# Nanobody variants against a polymerase beta nucleotidyltransferase domain protein

The target was a bacterial protein containing a polymerase beta nucleotidyltransferase domain.

Target sequence: METLDLEDRYKEFIINSILKIIPNVEIYVYGSRVKGTAVKYSDVDIALKSGEEIPFDTVLKLKAFFSDSTFPYMVDIIDLNSISENFKNRIQKDLFKIY

Starting nanobody: QVQLVESGGGLVQAGGSLRLSCAASGLTLSDYSMAWFRRAPGKEREFVAAIIRLLDITYYADSVKGRFTISRDHAKNTVSLQMNSLRPEDTAVYYCAATRAVISRHLIEDDYYDYWGQGTRVTVSA

This is the structural model for those sequences.
């Protein structure tokens, strides 16, 4: 069973921040913080799933929000409805649902 | 049906220049981020350059920065790679690729891209 290498307060900050901009979305973490390979300042890799593709400018707004915030980690955000099938297959087993 | 077709490859002496072009049909390039990748003989395909949808922000591999320029022409629905100060190590098959996925650090990874051209060969002689 995989565990998430991210403090609960940071997980809650991510959830609340995303929901203010995209209120109806599933939120996943993947990458090093799920695979057990994270180091002190590892990025947080976030994957989103909505009923439809998220507008490109909405994702940019989210990225800017985290960049302007006091959140201690770099955040990368992808939309599971817009990525290639090959990339989705590569990360699929590492998706850890947080919302 | 989506097609990406590269052109402009050939044989050039070291220090020379080539301009590659990628023409698209079945998609409107302004809706996509576009990239060039290359594969040298016996090596894995590696990232060269990208231009991001909507913003036209560009990214380059360190090995080509300052020598290569990616640009797009929305009217012609093409993306181009201007290659200057060519070196023998630039010898490779060059591929055009497209994705509608959002800007991400994964843009340098080939499996992030949906559509691929067949490639155009560039040979740089010493």
């Amino acid at each position: 069973m995989e565990t998430l290498d991210l403090e609960d307060r940071y997980k809650e900050f991510i959830i609340n921040s995303i929901l203010k901009i995209i209120p109806n979305v599933e939120i996943y973490v993947y990458g090093s913080r799920v695979k057990g390979t994270a180091v002190k300042y590892s990025d947080v890799d976030i994957a989103l799933k909505s009923g439809e593709e998220i507008p490109f400018d909405t994702v940019l707004k989210l990225k800017a929000f985290f960049s302007d915030s006091t959140f201690p980690y770099m955040v990368d955000i992808i939309d599971l409805n817009s990525i290639s099938e090959n990339f989705k297959n590569r990360i699929q087993k590492d998706l850890f649902k947080i919302y | 049906q989506v097609q990406l077709v590269e052109s402009g490859g050939g044989l050039v002496q070291a220090g020379g220049s080539l301009r590659l072009s990628c023409a698209a049909s079945g998609l409107t390039l302004s809706d996509y981020s576009m990239a060039w990748f290359r594969r040298a003989p016996g090596k894995e395909r590696e990232f060269v350059a990208a231009i991001i949808r909507l913003l036209d922000i560009t990214y380059y591999a360190d090995s080509v920065k300052g020598r290569f320029t990616i640009s797009r022409d929305h009217a012609k629905n093409t993306v181009s790679l201007q290659m200057n100060s060519l070196r023998p190590e630039d010898t490779a098959v060059y591929y055009c690729a497209a994705t509608r996925a959002v800007i991400s650090r994964h843009l340098i990874e080939d499996d992030y891209y949906d559509y691929w051209g067949q490639g155009t060969r560039v040979t740089v002689s010493a």

The site on the target included a hydrophobic helix face (Phe56, Val59, Leu60) and a nonpolar patch formed by Ile78, Ile83 and Phe87. It also presented acidic Asp43, Asp45, Glu53 and Asp76, and basic Lys63 and Arg90. The nanobody engaged it mainly through CDR3, with CDR2 against the helix. Numbering is sequential along each chain and follows no antibody scheme.

All structures and effects on binding were computed, not measured. Each variant was made from the template, meaning the best design up to that point.

## L29V/D114S

Predicted binding was stronger with L29V/D114S, which became the template. Position 29 in CDR1 had no lasting target contact as either residue. In CDR3, Asp114 had rested against the target's Ser84, which the smaller serine only grazed. Binder Arg53 gained a salt bridge to target Glu53, binder Ala101 gained a backbone hydrogen bond to target Ser82, and binder Leu55 shifted from the target's Leu60 to Phe56. The loops may have settled better, though this variant could not separate the two changes.

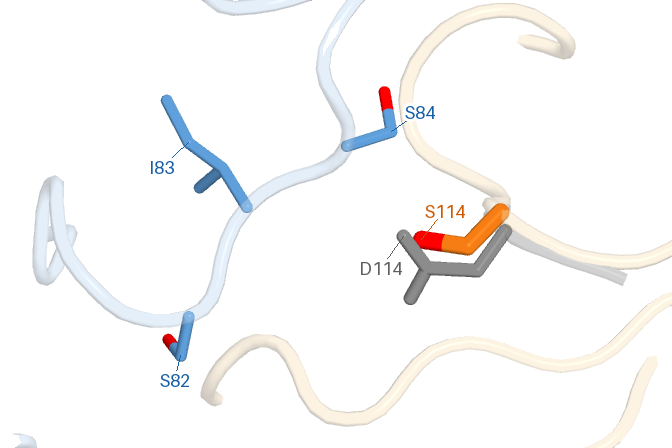
D114S, with the old side chain in gray, the new one in orange and target Ser82, Ile83 and Ser84 in blue. The close-ups each come from a single predicted structure, whose polar contacts are dashed; the description keeps to bonds found in a majority of the models.

## I52M/H106D

I52M/H106D came out far behind in the prediction. In the template, CDR2's Ile52 brushed target Phe56, while CDR3's His106 hydrogen-bonded to target Tyr30 and lay against Phe87. The variant could not be placed reliably. An aspartate near the target's acidic residues may have been repelled, but the methionine could also have contributed.

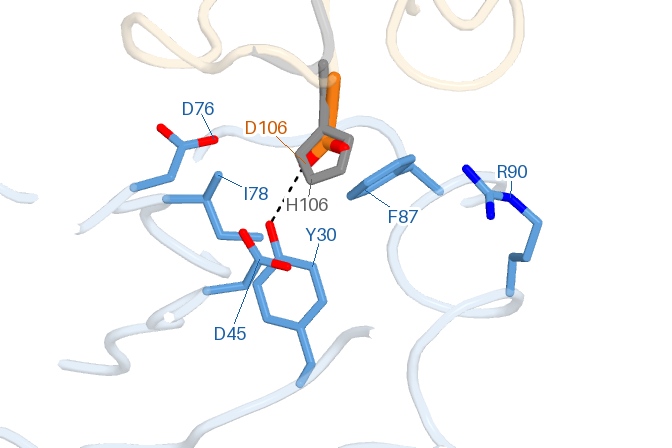
H106D among target residues including Tyr30, Asp45, Asp76 and Phe87.

## I103E/Y112I

The CDR3 pair I103E/Y112I left predicted binding essentially unchanged and was not adopted. Glu103 stopped packing against target Lys63 but kept the hydrogen bond to it, which used the binder's backbone. Ile112 retained the tyrosine's contacts with target Ile83 and Phe87, lost Ile78 and added a backbone hydrogen bond to Ser84. Gains and losses may have balanced.

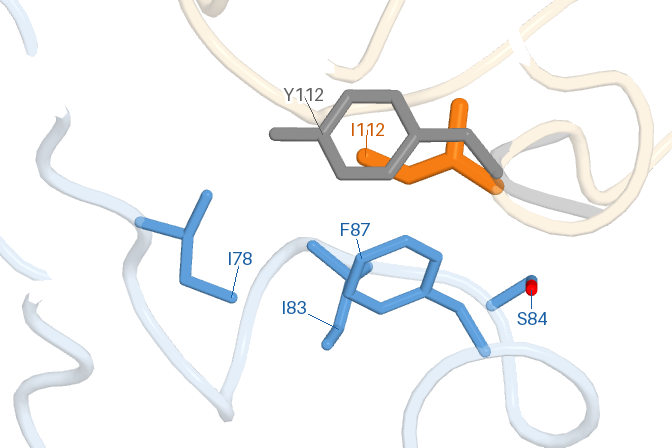
Y112I beside target Ile78, Ile83, Ser84 and Phe87.

## D111Y/Y112W

D111Y/Y112W was expected to reduce affinity. Trp112 covered the same nonpolar target residues as the tyrosine. Tyr111, however, lacked the aspartate's salt bridge to target Arg90 and its backbone hydrogen bond to Phe87, and binder Glu109 also lost its bridge to that arginine. This suggested that removing the charge at 111 was the costly part.

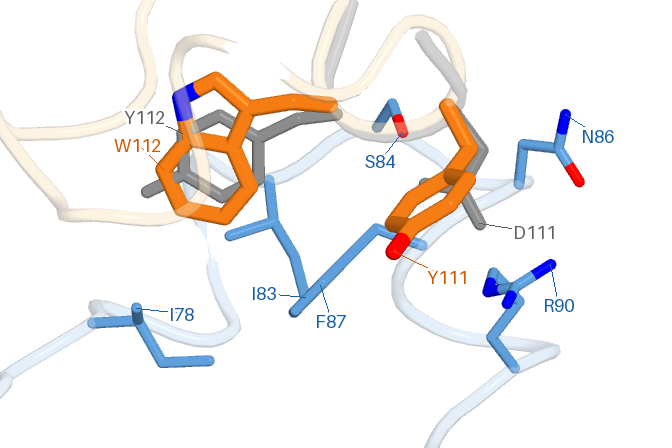
D111Y/Y112W with target residues including Ile78, Ile83, Phe87 and Arg90.

## R100F/S104N

With R100F/S104N, predicted binding was much weaker. In the template's CDR3, Arg100 formed a salt bridge to target Glu53, and Ser104 hydrogen-bonded to target Asp76. Phenylalanine cannot pair with a carboxylate, and asparagine needs more room than serine, but no dependable complex emerged to show which mattered.

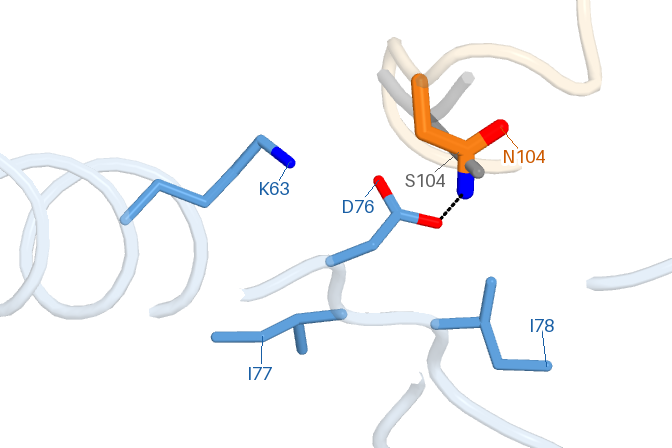
S104N near target Lys63, Asp76, Ile77 and Ile78.

## Y112L

Y112L alone was predicted to be harmless but no better, so the template stayed. Like isoleucine, leucine touched target Ile83 and Phe87 and traded the Ile78 contact for a backbone hydrogen bond to Ser84. In both variants, binder His106 gained a hydrogen bond to target Asp45, while binder Ala101 left target Ile83. An aromatic ring therefore seemed dispensable at 112.

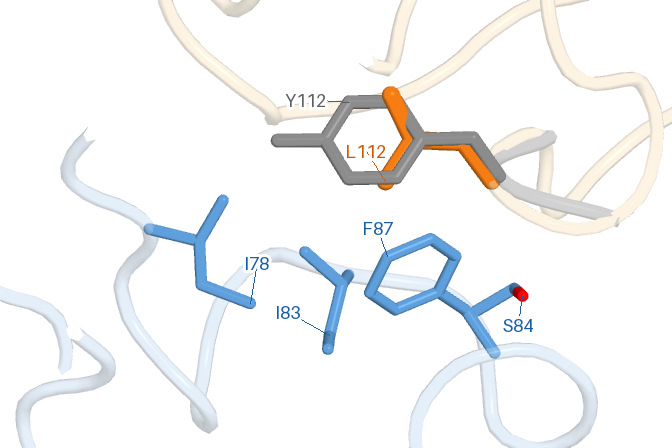
Y112L beside target Ile78, Ile83, Ser84 and Phe87.

## A101G/Y112W

A101G/Y112W came out ahead in the prediction, and both changes entered the template. Gly101 kept the backbone hydrogen bond to target Ser82 but gave up alanine's contact with Ile83. Trp112, like tyrosine, lay against target Ile78, Ile83 and Phe87. Removing the methyl group may have made room for the larger ring around Ile83, although neither change was tested alone.

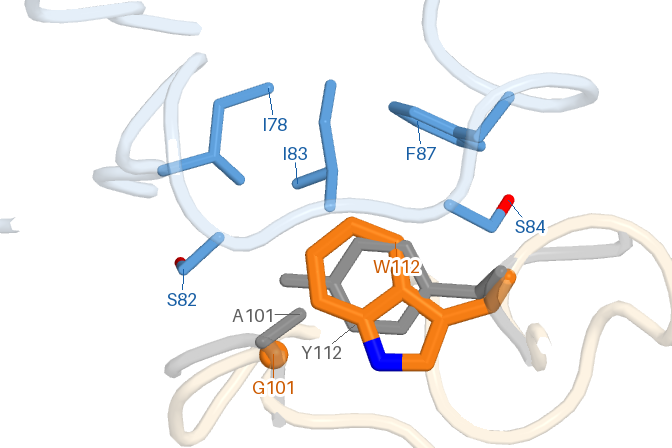
A101G/Y112W with target Ile78, Ser82, Ile83, Ser84 and Phe87.

## W112N

Predicted binding fell sharply with W112N. Tryptophan had spanned target Ile78, Ile83 and Phe87, whereas the asparagine variant had no trustworthy binding position. Since tyrosine, leucine and isoleucine had also been accommodated, this patch probably needed a sizeable hydrophobic partner, which a small polar amide could not supply.

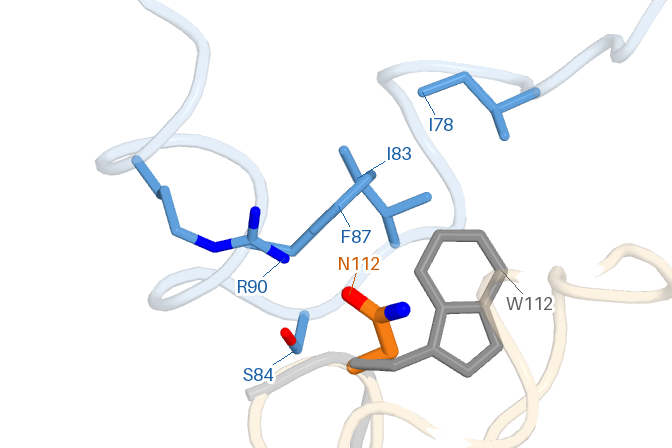
W112N with target residues including Ile78, Ile83 and Phe87.

## I52L/S114Y

I52L/S114Y was predicted to be very harmful. Ile52 had packed against target Phe56 in this template, but the differently branched leucine made no consistent contact. Tyr114 pressed on target Ser84, which serine had hardly reached. Lost CDR2 packing, added bulk at 114, or both could have been responsible.

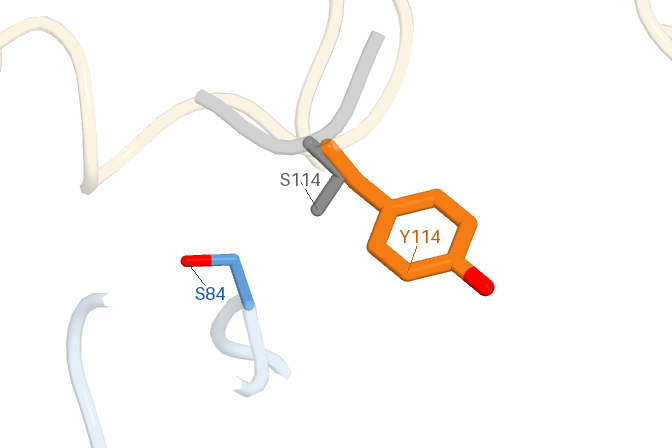
S114Y next to target Ser84.

## R105K

R105K, in CDR3, was expected to enhance affinity and was carried forward. In the template, arginine had a salt bridge to target Asp45 and a backbone hydrogen bond to Asp76. Lysine kept these, bridged to target Asp43 as well and packed against Asp76, recovering contacts seen in the starting design. Its compact ammonium group may have fitted among the carboxylates better than the broad guanidinium.

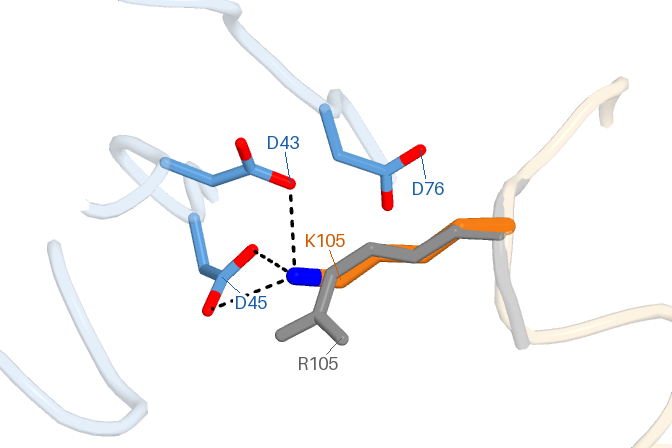
R105K with target Asp43, Asp45 and Asp76.

## R100S

Predicted binding was reduced by R100S. The arginine's salt bridge to target Glu53 gave way to a hydrogen bond from serine to the backbone of target Ser82. A short, neutral side chain apparently could not make up for the lost charge pair.

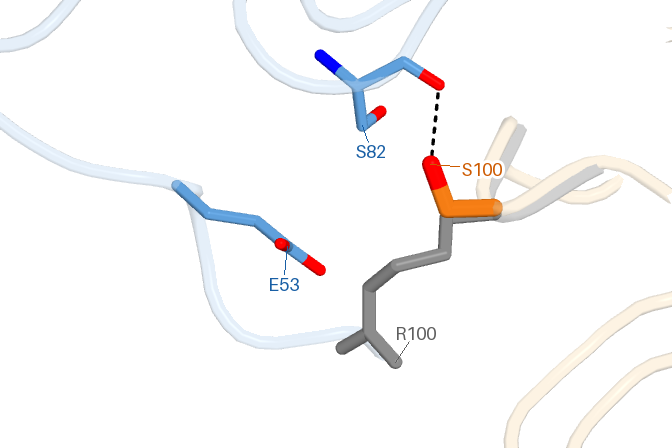
R100S with target Glu53 and Ser82.

## L55K/G101R

L55K/G101R made predicted binding far weaker. In CDR2, Lys55 lost leucine's packing against target Phe56. Arg101 lost glycine's backbone hydrogen bond to target Ser82 and only skimmed Phe56, and binder Arg53 parted from target Glu53. Long, charged side chains probably suited these surroundings poorly, though their separate effects were unknown.

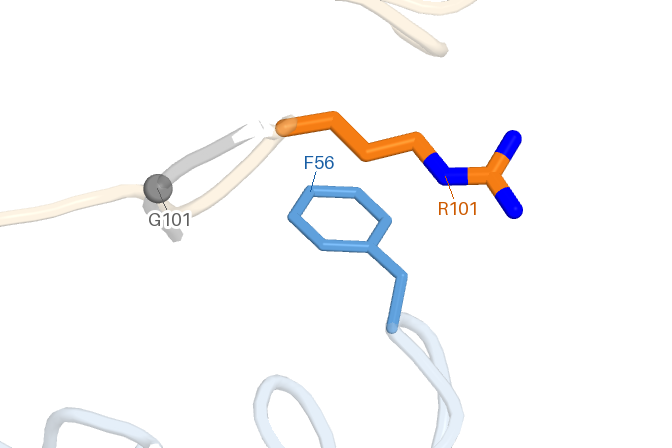
G101R near target Phe56, with the old binder superimposed on the new pose.

## G101M/K105N

G101M/K105N was expected to reduce affinity greatly. Met101 packed against target Ile78, Ser82 and Ile83 but lacked glycine's backbone hydrogen bond. Asn105 hydrogen-bonded to target Asp43, losing lysine's salt bridges to Asp43 and Asp45 and its backbone bond to Asp76. The added packing seemingly did not offset the polar losses at the two positions.

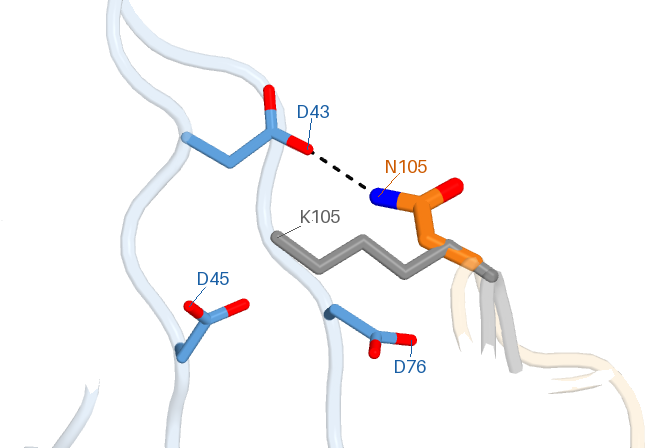
K105N with target Asp43, Asp45 and Asp76.

## E109Y/D111E

The prediction put E109Y/D111E far behind the template. Glu109 had paired with target Arg90, whereas tyrosine found no stable contact. Glu111 kept its own bridge to that arginine, but lost aspartate's packing against target Asn86 and backbone hydrogen bond to Phe87. Both the charge at 109 and the side-chain length at 111 may have mattered.

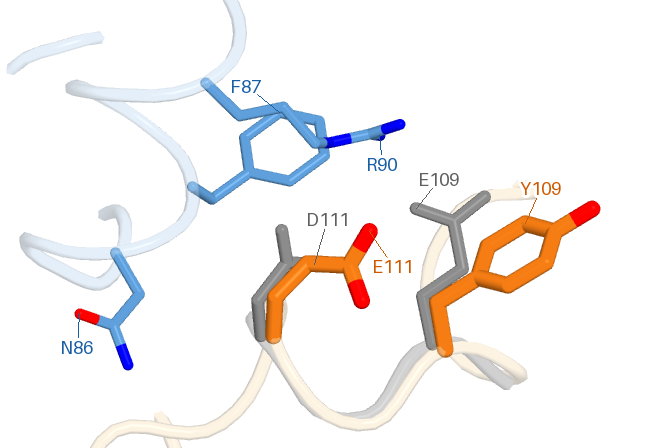
E109Y/D111E beside target Asn86, Phe87 and Arg90.

## V102F

Predicted binding was about the same with V102F, and the template kept valine. This CDR3 residue sat against target Phe56 and Val59, and phenylalanine also reached Leu60. Meanwhile, binder Ile103 lost its contact with target Phe56, so the larger ring may simply have redistributed the packing along the helix.

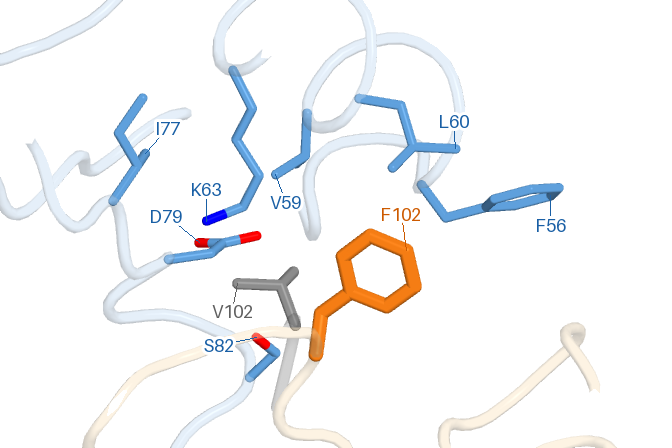
V102F with target residues including Phe56, Val59 and Leu60.

## Y113F

Y113F was predicted to be severely harmful. Tyr113 in CDR3 had only marginal contact with target Ser84, yet without its hydroxyl the complex could not be modelled with confidence. The interface contacts did not explain this; the hydroxyl may have supported the loop's own shape.

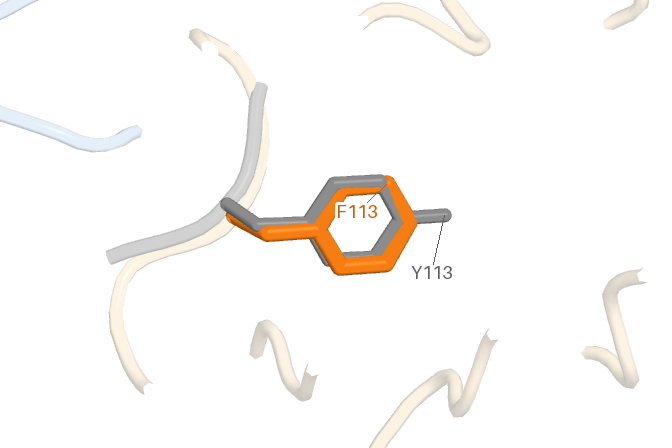
Y113F, with no target residue near enough to be drawn.

## S114D

S114D, which restored the starting residue, greatly weakened predicted binding. Serine had lightly touched target Ile83 and Ser84, while aspartate again packed against Ser84. Holding a carboxylate there without a positive partner may have carried a desolvation cost. This single change suggested that D114S had driven the earlier gain from L29V/D114S.

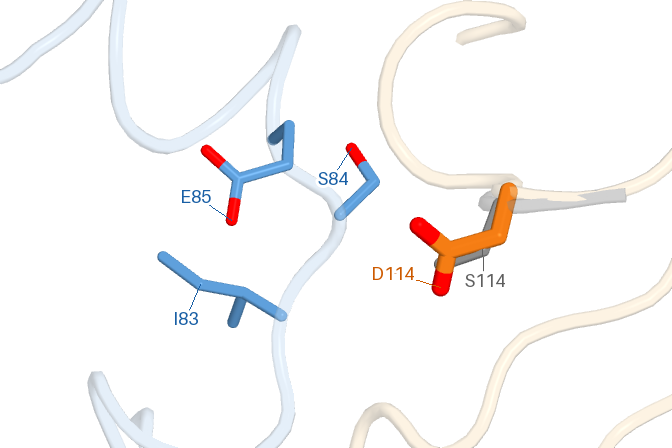
S114D beside target Ile83, Ser84 and Glu85.

## S104D/Y113F

S104D/Y113F finished far behind in the prediction, with no convincing placement on the target. Ser104 had hydrogen-bonded to target Asp76, which an aspartate would probably repel. However, Y113F had produced a similar result alone, so the effect of S104D remained unknown.

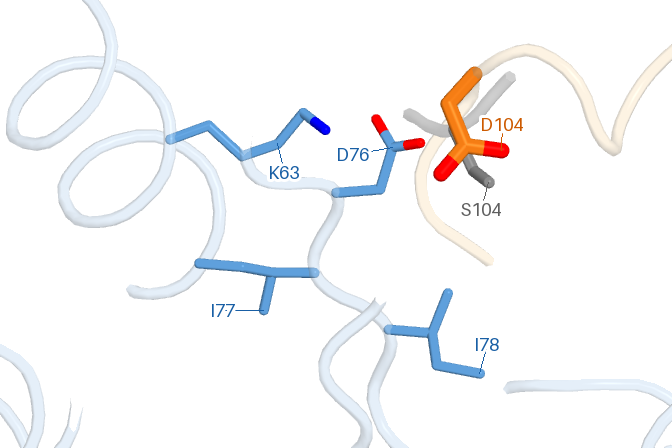
S104D near target Lys63, Asp76, Ile77 and Ile78.

## I103R/H106M

Predicted binding was much reduced with I103R/H106M, and the binder's position became uncertain. Ile103 had touched target Phe56 and bonded through its backbone to Lys63, while His106 had engaged target Tyr30 and Phe87. Arginine may have been repelled by the lysine, and methionine was unlikely to replace histidine's hydrogen bond, but neither change was isolated.

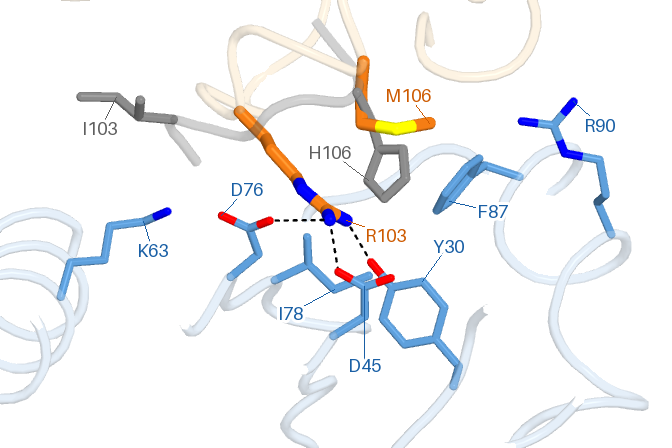
I103R/H106M with target residues including Tyr30, Lys63, Asp76 and Phe87.

## The final design: L29V/A101G/R105K/Y112W/D114S

The best design carried L29V/A101G/R105K/Y112W/D114S. Its predicted binding was far stronger than that of the starting nanobody, and its interface was modelled with confidence.

Final sequence: QVQLVESGGGLVQAGGSLRLSCAASGLTVSDYSMAWFRRAPGKEREFVAAIIRLLDITYYADSVKGRFTISRDHAKNTVSLQMNSLRPEDTAVYYCAATRGVISKHLIEDDWYSYWGQGTRVTVSA

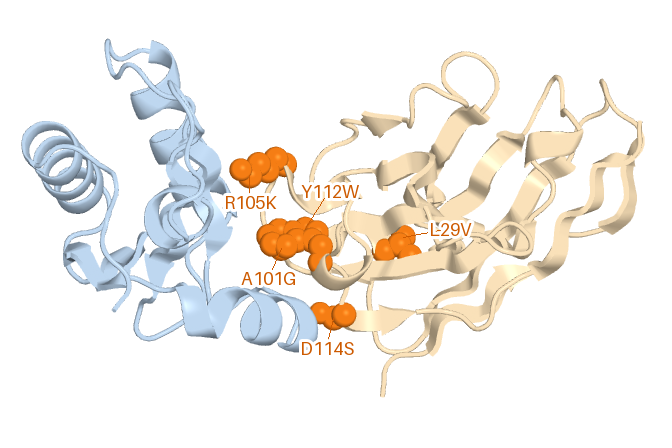
The final complex, with the target in pale blue, the binder in pale orange and side chains that differ from the start as orange spheres.

## What the predictions favored

The predictions favored hydrophobic cover for both nonpolar areas. Binder Leu54, Leu55, Val102 and Ile103 gathered around target Phe56, with no advantage from a larger ring at 102. Binder position 112 needed a substantial hydrophobic side chain against target Ile83 and Phe87, and tryptophan combined with Gly101 fared best.

Around these areas, the favored design matched the target's charges: binder Lys105 met Asp43 and Asp45, binder Arg53 and Arg100 met Glu53, and binder Glu109 and Asp111 met Arg90. Single changes supported lysine over arginine at 105 and arginine over serine at 100. Binder Gly101, Ser104 and His106 supplied hydrogen bonds to target Ser82, Asp76 and Tyr30, respectively, though these positions, like 109 and 111, were varied only in pairs.

The clearest things to avoid were a small polar residue at 112, loss of the charge at 100, removal of the Tyr113 hydroxyl and aspartate in place of Ser114. Extra packing did not by itself improve predicted binding, and the predictions favored designs that kept CDR3's salt bridges and backbone hydrogen bonds intact.